# Reading a helix-and-loop interface on a spore protein

The target is a small, acid-soluble spore protein of the H family from Cytobacillus, perhaps one domain of it. The binder is a 90-residue minibinder. Structures and binding verdicts alike are computed, the verdicts from a model's estimate of the interface; nothing here has been measured.

Target: MRLDLSRAKQILKSKESCHITFDGTRVVIDDIFELSNMARIHDKENRSNEQVVSLSNLIEESQPEN

Starting design: SREARTAYLLAKALDKVLRLLREAGEEVEPPEFSENVTIRDLFNAMKKYYIRYAKLKGVPYREFDFEALEKGDDEEVEALEEFLEELEAQ

In silico complex, binder last:
């Protein structure tokens, strides 16, 4: 499900462990730029792999059922 | 990396310029980008909105050397950082 601004802000503030992907790669949101609808992210498995992307390209995926 | 820092600084500048435009009474929409946002995309967007802001305020447009920024040239990156500080002071 495509990530919207309200949800992205909630995730960043709560520091929730959420399954967010960019282009199929799991990422962590570091900053949100509200007026441009963008975020600064890094790969979950490689902190040094940082980039700035549009929020419209971030996907929140369901956790595996338990 | 130098590219990641430059992108970060440009994104911050873009967001601040958009905020300044809205505070000046302008209706602004978020820019639209392709899935693979580049430093040039961020620079062009920031430049476009900043030129609009500078014209609205009647002040000179500050020019940047995009090629230097793209390479992460220390002097141009520092100029961008100073620009951000000026924007934040407004």
């Amino acid at each position: 499900m495509r990530l919207d601004l309200s949800r992205a802000k909630q995730i960043l503030k709560s520091k929730e462990s959420c399954h967010i992907t960019f282009d199929g790669t799991r990422v962590v949101i570091d900053d949100i730029f509200e007026l441009s609808n963008m975020a600064r992210i890094h790969d979950k498995e490689n902190r040094s792999n940082e980039q700035v992307v549009s929020l419209s390209n971030l996907i929140e995926e369901s956790q595996p059922e338990n | 990396s130098r590219e990641a820092r430059t992108a970060y600084l440009l994104a911050k500048a873009l967001d601040k310029v958009l905020r300044l435009l809205r505070e000046a009474g302008e209706e602004v929409e978020p820019p639209e980008f392709s899935e693979n946002v580049t430093i040039r995309d961020l620079f062009n967007a920031m430049k476009k909105y900043y030129i609009r802001y500078a014209k609205l305020k009647g002040v000179p447009y500050r020019e940047f050397d995009f090629e230097a920024l793209e390479k992460g040239d220390d002097e141009e990156v520092e100029a961008l950082e100073e620009f951000l500080e000026e924007l934040e002071a407004q």

In the starting model, the binder's helix 1 lies along the target. Its Y8, A11, K12 and D15 meet the target's F33, with Y8 also reaching R40 and A11 reaching V52. Further along, L18, R19 and R22 cover the target's L35, and D15 hydrogen-bonds to the backbone of L35 and S36. The binder's loop places P30 and P31 on S36, F33 and V37 on M38, and E35 beside N57 and D23. L42, in helix 2, also rests on M38. Each variant below changes the running best, which at first is this design.

## Helix 1 and the target loop it faces

Q: D15 is in helix 1 and E35 is in the loop. What happens with D15→L and E35→H together?

A: Computed binding falls sharply, and the running best stays. D15 had touched the target's F33 and hydrogen-bonded to the backbone of L35 and S36; E35 sat by N57, with its negative charge near that of D23. The new model gives no trustworthy placement, so there are no new contacts to read. Leucine's side chain cannot hydrogen-bond, which may matter, but the two effects are not separated.

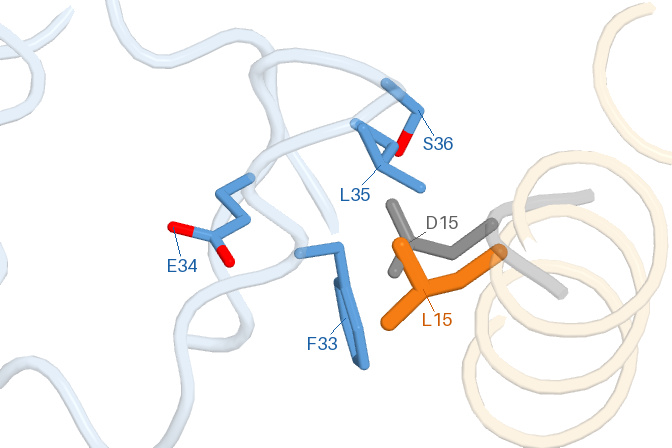
Close-up of D15→L, with the old side chain gray, the new one orange and the target's F33, E34, L35 and S36 blue. Only one of the repeated predictions is pictured each time, with dashes for its possible hydrogen bonds; some don't hold up in repeat predictions, and the text doesn't count them.

Q: A7 is a small residue in helix 1, near the target's V52. What does A7→L do?

A: It is predicted to bind worse, so A7 stays. Alanine only grazes V52, while leucine makes a fuller contact; the binder's V37 also gains V53, though P30 loses S36. More contact does not bring a better prediction here. Leucine's extra bulk may fit poorly, but the contacts do not settle it.

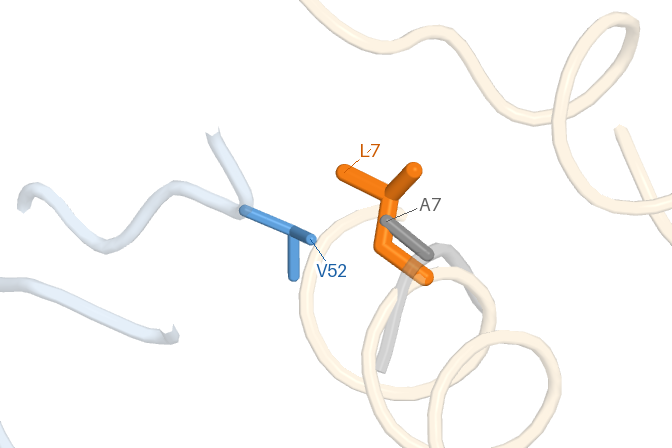
Close-up of A7→L beside the target's V52.

Q: Y8 is near the start of helix 1. How does Y8→S fare?

A: Computed binding goes down, and Y8 is kept. The tyrosine lies against the target's F33 and R40; the serine keeps only a hydrogen bond to R40, although A7 now touches V52. The likely cost is the lost aromatic surface against F33, which a small polar side chain cannot replace.

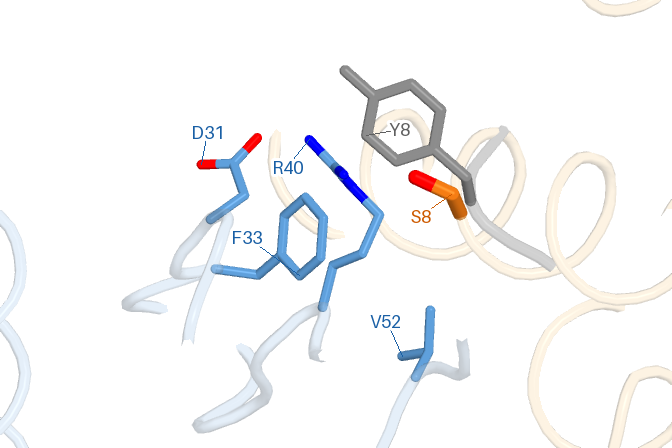
Close-up of Y8→S with the target's D31, F33, R40 and V52.

Q: R19 lies further along helix 1. What is the effect of R19→Y?

A: Essentially none is predicted: the substitution is tolerated, but the running best keeps R19. Both side chains pack against the target's L35, and D15 gains a hydrogen bond to S36. Contact with L35 seems to be available to either a long charged side chain or an aromatic one.

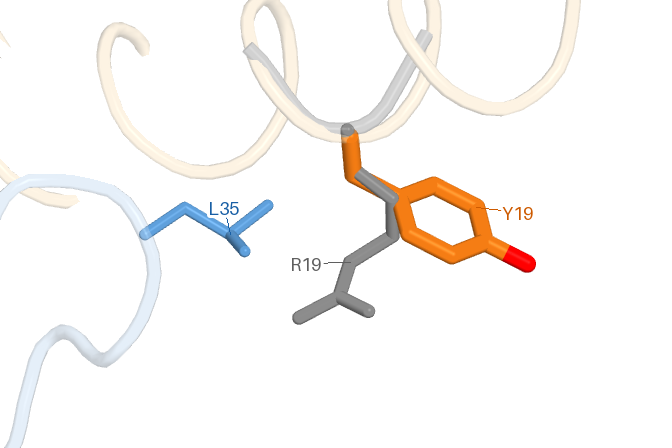
Close-up of R19→Y at the target's L35.

Q: What if D15→P in helix 1 is paired with L42→Y in helix 2?

A: The pair is predicted to be severely damaging and is not adopted. D15's contacts with F33 and the loop backbone, and L42's with M38, have no reliable counterparts in the new model. Proline usually disrupts a helix and its side chain cannot hydrogen-bond, a plausible problem at position 15, but L42→Y may contribute too.

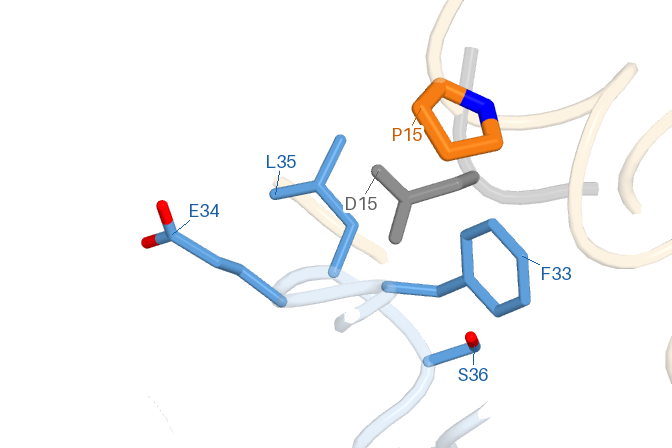
Close-up of D15→P with the target's F33, E34, L35 and S36.

Q: And D15→K together with E35→F?

A: Predicted binding is again far worse, and both original residues stay. The complex is not placed with confidence, so the fate of D15's hydrogen bonds and E35's contact with N57 is unknown. Lysine reverses the charge at position 15, which may not suit this loop; the phenylalanine cannot be judged separately.

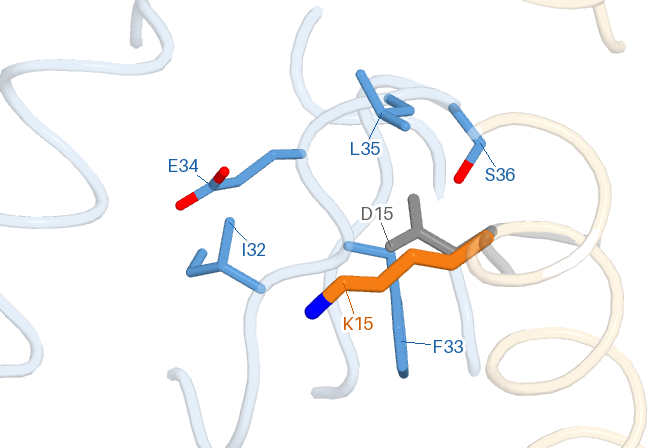
Close-up of D15→K with the target's I32, F33, E34, L35 and S36.

## The binder's loop and the end of helix 1

Q: What does E35→L do when it is made alone?

A: It is predicted to bind better and becomes the running best. E35 touched N57 while holding a negative charge near D23. L35 still meets N57 and now packs against F22 and D23 as well, and P30 gains N37. Removing the like charge and offering a greasy surface to F22 probably both help.

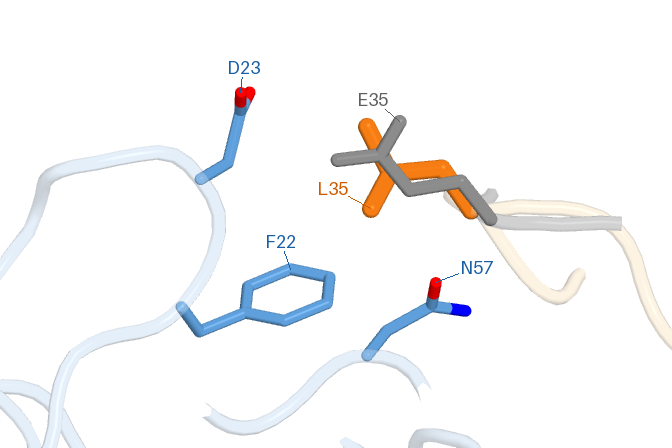
Close-up of E35→L with the target's F22, D23 and N57.

Q: L18 sits on helix 1 over the target's L35 and S36. What follows from L18→A?

A: Computed binding drops, so L18 remains. Alanine still touches the target's L35 but no longer reaches S36. The simplest inference is that the shorter side chain leaves too little hydrophobic surface here.

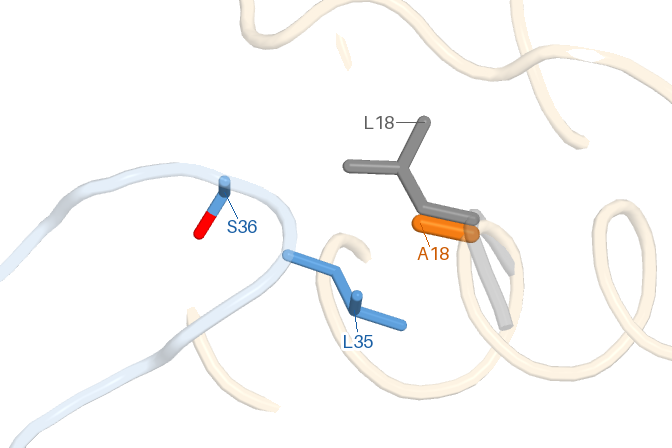
Close-up of L18→A with the target's L35 and S36.

Q: How do R19→K in helix 1 and F33→P in the loop behave together?

A: They are predicted to bind worse, and neither is carried forward. K19 keeps R19's contact with the target's L35. The binder's F33 had covered M38, whereas P33 only skims S54 and S56. The backbone of the binder's S34 gains a hydrogen bond to N57, but the binder's L35 loses F22 and D23, and D15 loses its packing on the target's L35. Losing the large aromatic side chain is a likely cause, though the pair was not split.

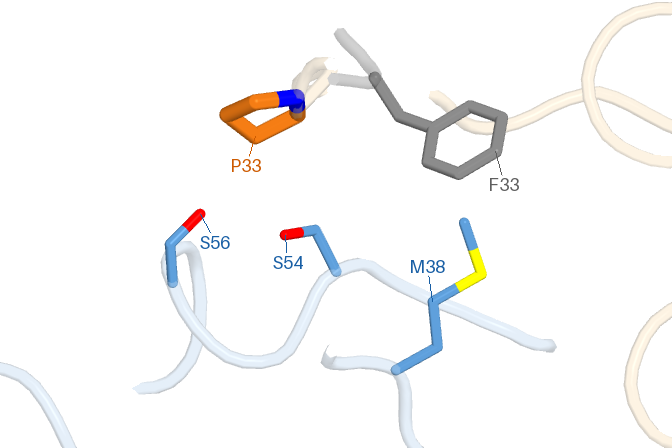
Close-up of F33→P with the target's M38, S54 and S56.

Q: What about K12→R, L35→P and K47→M as a set?

A: The set is predicted to be damaging, and the running best is unchanged. R12 repeats K12's contact with the target's F33, and position 47 has no steady contact before or after. P35 barely meets F22 and N57 and loses D23; L42 also loses M38, while A4 gains E50. Proline's smaller surface at 35 may explain much of this, but the set does not prove it.

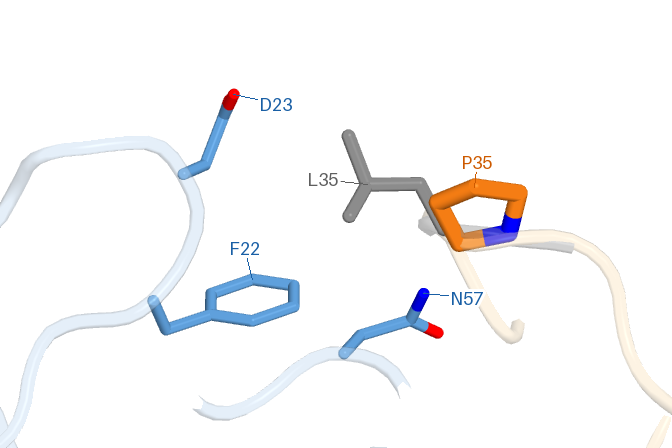
Close-up of L35→P with the target's F22, D23 and N57.

## Helix 1 from position 8 to position 19

Q: Y8 and A11 are neighbours on the same face of helix 1. What do Y8→V and A11→I do?

A: Together they are predicted to bind worse, and both are dropped. V8 keeps R40 but loses the target's F33. I11 keeps F33 and V52 and adds M38. Elsewhere A4 gains E50, while R22 loses the target's L35 and L42 loses M38. Valine lacks tyrosine's aromatic ring, a likely weakness, yet the share owed to A11→I is unknown.

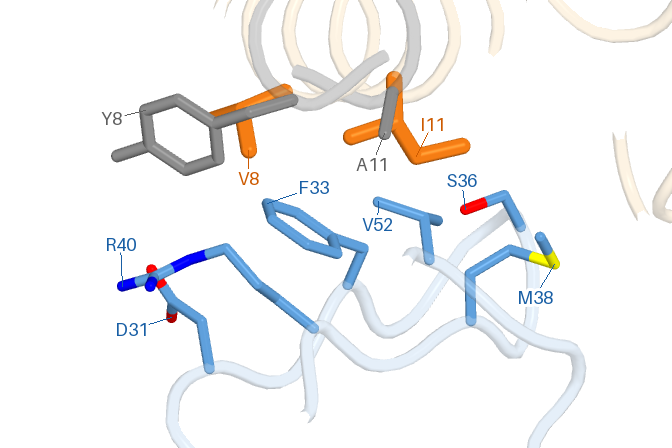
Close-up of Y8→V and A11→I with the target's D31, F33, S36, M38, R40 and V52.

Q: What if Y8→V is combined with A11→Y and P31→Y?

A: Computed binding goes down by a large margin, and the running best stands. Y8, A11 and P31 had touched F33, R40, V52 and S36 between them; the new model offers no dependable contacts in their place. Two much larger side chains may crowd the interface, but no single substitution can be blamed.

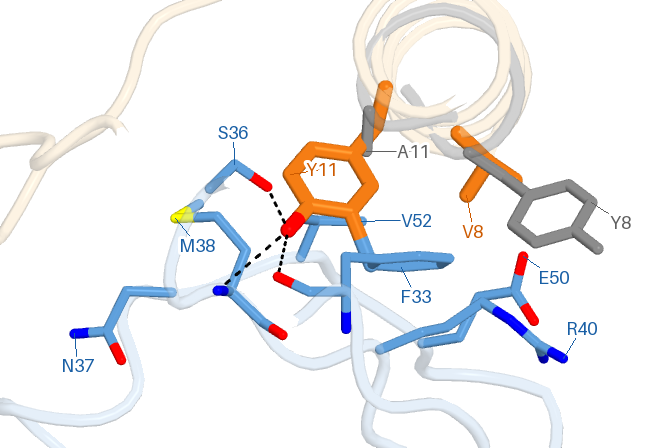
Close-up of Y8→V and A11→Y with the target's F33, S36, N37, M38, R40, E50 and V52.

Q: D15→E keeps the charge in helix 1, and N36→R adds one in the loop. What is the result?

A: The pair is predicted to be advantageous, and both are carried forward. E15 keeps D15's packing on the target's F33 and L35 and its hydrogen bonds to S36 and the backbone of L35 and S36, and adds the backbone of E34. N36 had no steady contact; R36 packs against F22 and forms a salt bridge with D23. Y8 also gains a hydrogen bond to D31. Opposite charges at R36 and D23 are a sensible partial reason, but credit cannot be divided.

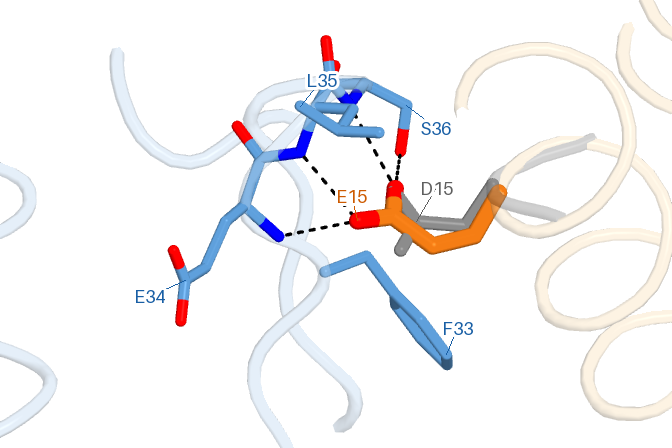
Close-up of D15→E with the target's F33, E34, L35 and S36.

Q: What do L18→M and R19→Y in helix 1 do alongside F66→V in helix 3?

A: This variant is predicted to bind better, and all three substitutions join the running best. M18 holds the same target residues as L18, namely L35 and S36, and Y19 stays on L35 as R19 did. Position 66 has no steady contact in either model. The listed contacts therefore do not explain the gain, nor show which substitution brings it.

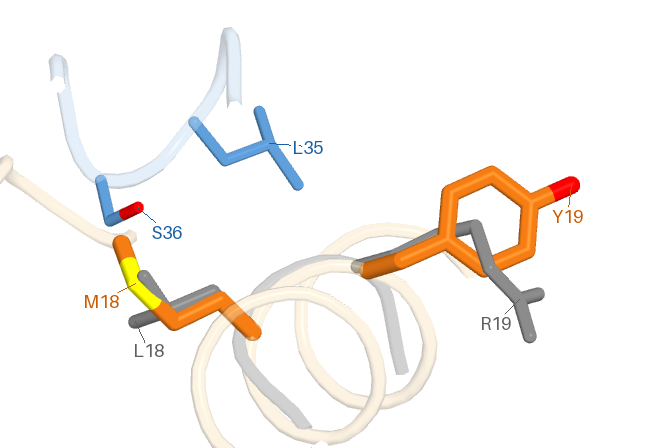
Close-up of L18→M and R19→Y with the target's L35 and S36.

## Helix 1, the loops and helix 2 together

Q: How do Y8→S, F33→I and R36→Y perform together?

A: They are predicted to bind worse, and none is kept. S8 loses the target's F33 and the hydrogen bond to D31, leaving only faint contact with R40 and V52. I33 still covers M38. Y36 keeps F22 and D23 and hydrogen-bonds to D23, but the salt bridge is gone. E15 gains E34 and L42 gains V52, while the binder's L35 loses D23. The small serine is a probable contributor, not a proven sole cause.

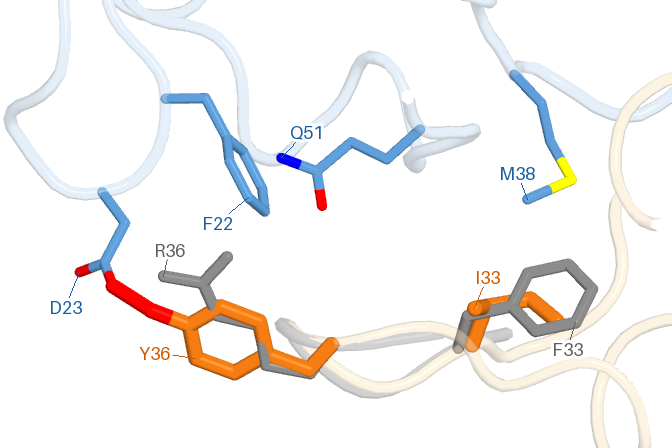
Close-up of F33→I and R36→Y with the target's F22, D23, M38 and Q51.

Q: What comes of A4→R, E15→Q and P31→S?

A: Computed binding goes down, so the running best keeps A4, E15 and P31. R4 still touches E50. Q15 packs on the target's F33 and L35 but hydrogen-bonds only to the backbone of L35, losing E34 and S36. S31 no longer has P31's contact with S36. Glutamine's lack of charge may weaken its hold on this loop, though P31→S may also cost something.

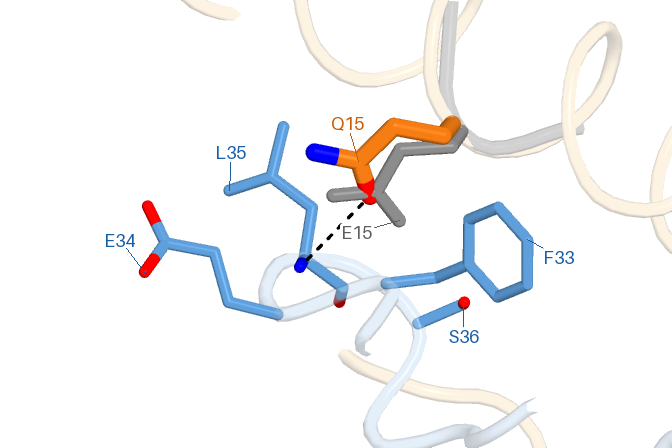
Close-up of E15→Q with the target's F33, E34, L35 and S36.

Q: And Y8→E, P30→M and F33→L?

A: The prediction is far worse, and all three are left out. E8 forms a salt bridge with R40 but gives up the target's F33 and D31. M30 keeps N37 and loses S36; L33 stays on M38. Y19 loses the target's L35, the binder's L35 loses D23, and V37 loses M38. A charged side chain is a poor substitute for an aromatic one against F33, which may be part of the answer.

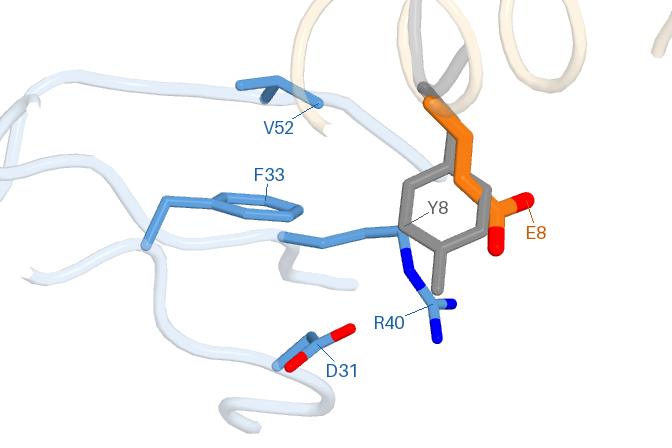
Close-up of Y8→E with the target's D31, F33, R40 and V52.

Q: Y19→L changes helix 1 and L42→V changes helix 2. What is their joint effect?

A: No real change is predicted; the pair is tolerated but not adopted. L19 covers the target's L35 as Y19 does. V42 scarcely reaches M38, and V37 loses it. Hydrophobic contact at position 19 appears sufficient with or without an aromatic ring.

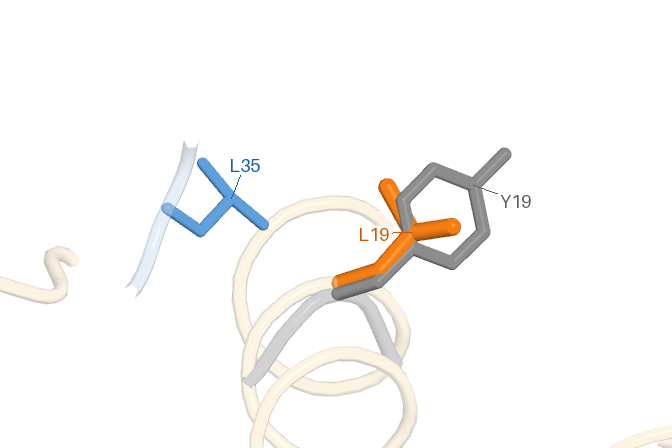
Close-up of Y19→L at the target's L35.

Q: What happens with E15→Q, Y19→F and L42→Y?

A: Predicted binding is much worse, and the running best stays as it was. Q15 again keeps only the hydrogen bond to the backbone of L35, while F19 still packs on L35. Y42 holds M38 and gains V52, including a hydrogen bond to its backbone. Y8 loses its hydrogen bond to D31, and V37 loses M38. The lost charge at position 15 is a reasonable suspect, but Y42's added bulk may matter too.

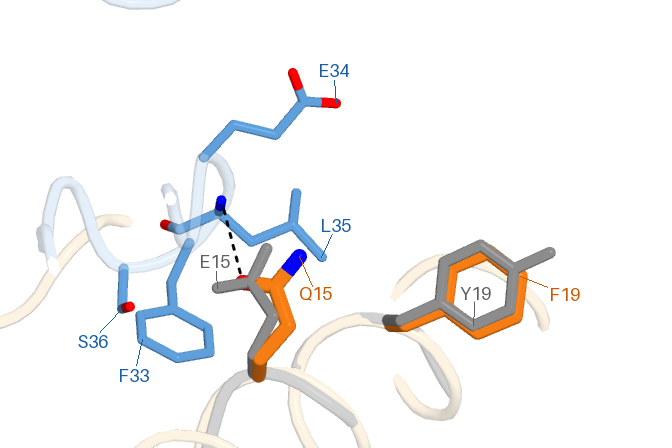
Close-up of E15→Q and Y19→F with the target's F33, E34, L35 and S36.

## The whole interface

The overall best design carries D15→E, L18→M, R19→Y, E35→L, N36→R and F66→V. It is predicted to bind far better than the starting design, and its interface is modelled with confidence.

Final design: SREARTAYLLAKALEKVMYLLREAGEEVEPPEFSLRVTIRDLFNAMKKYYIRYAKLKGVPYREFDVEALEKGDDEEVEALEEFLEELEAQ

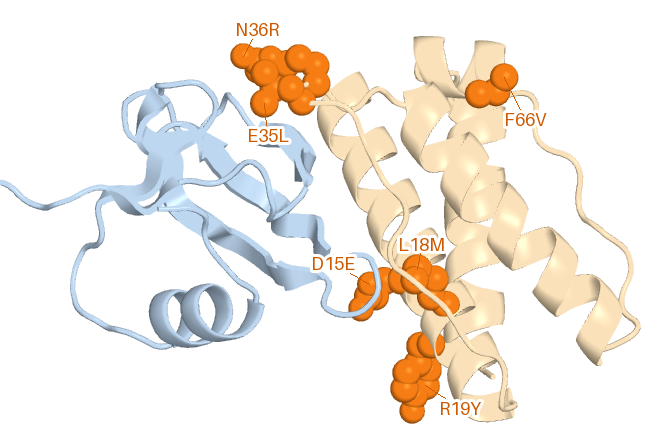
The whole final complex, with the target pale blue, the binder pale orange and the side chains that differ from the start shown as orange spheres.

## What this target wants from a binder

Along helix 1, the predictions favor a tyrosine at position 8, where it meets the target's F33 and R40. Serine alone is worse there, and variants containing valine or glutamate also lose. Position 15 favors an acid that can hydrogen-bond with the target's E34 to S36 loop. Every variant with leucine, proline, lysine or glutamine there does worse, though always with other substitutions present. Glutamate arrives in an improved pair, so its edge over aspartate is not isolated.

Position 18 needs a side chain long enough to cover the target's L35 and S36: alanine is too short, while leucine and methionine both serve. Position 19 is more forgiving, since arginine, tyrosine and leucine all keep contact with L35. Position 7 is best left small.

In the loop, position 35 favors leucine against F22, D23 and N57, and a negative charge near D23 is best avoided. Arginine at 36 suits that same acidic residue, though its gain came jointly with D15→E. Keeping phenylalanine at 33, over the target's M38, is the cautious choice: proline, isoleucine and leucine appear only in losing combinations. At position 42, leucine is safe and valine seems tolerated, while tyrosine appears only in variants that fare far worse.

The broad lesson is that extra contacts are not enough. The predictions favor hydrophobic cover over F22, F33, L35 and M38, an acid facing the E34 to S36 loop, and positive rather than negative charge beside D23.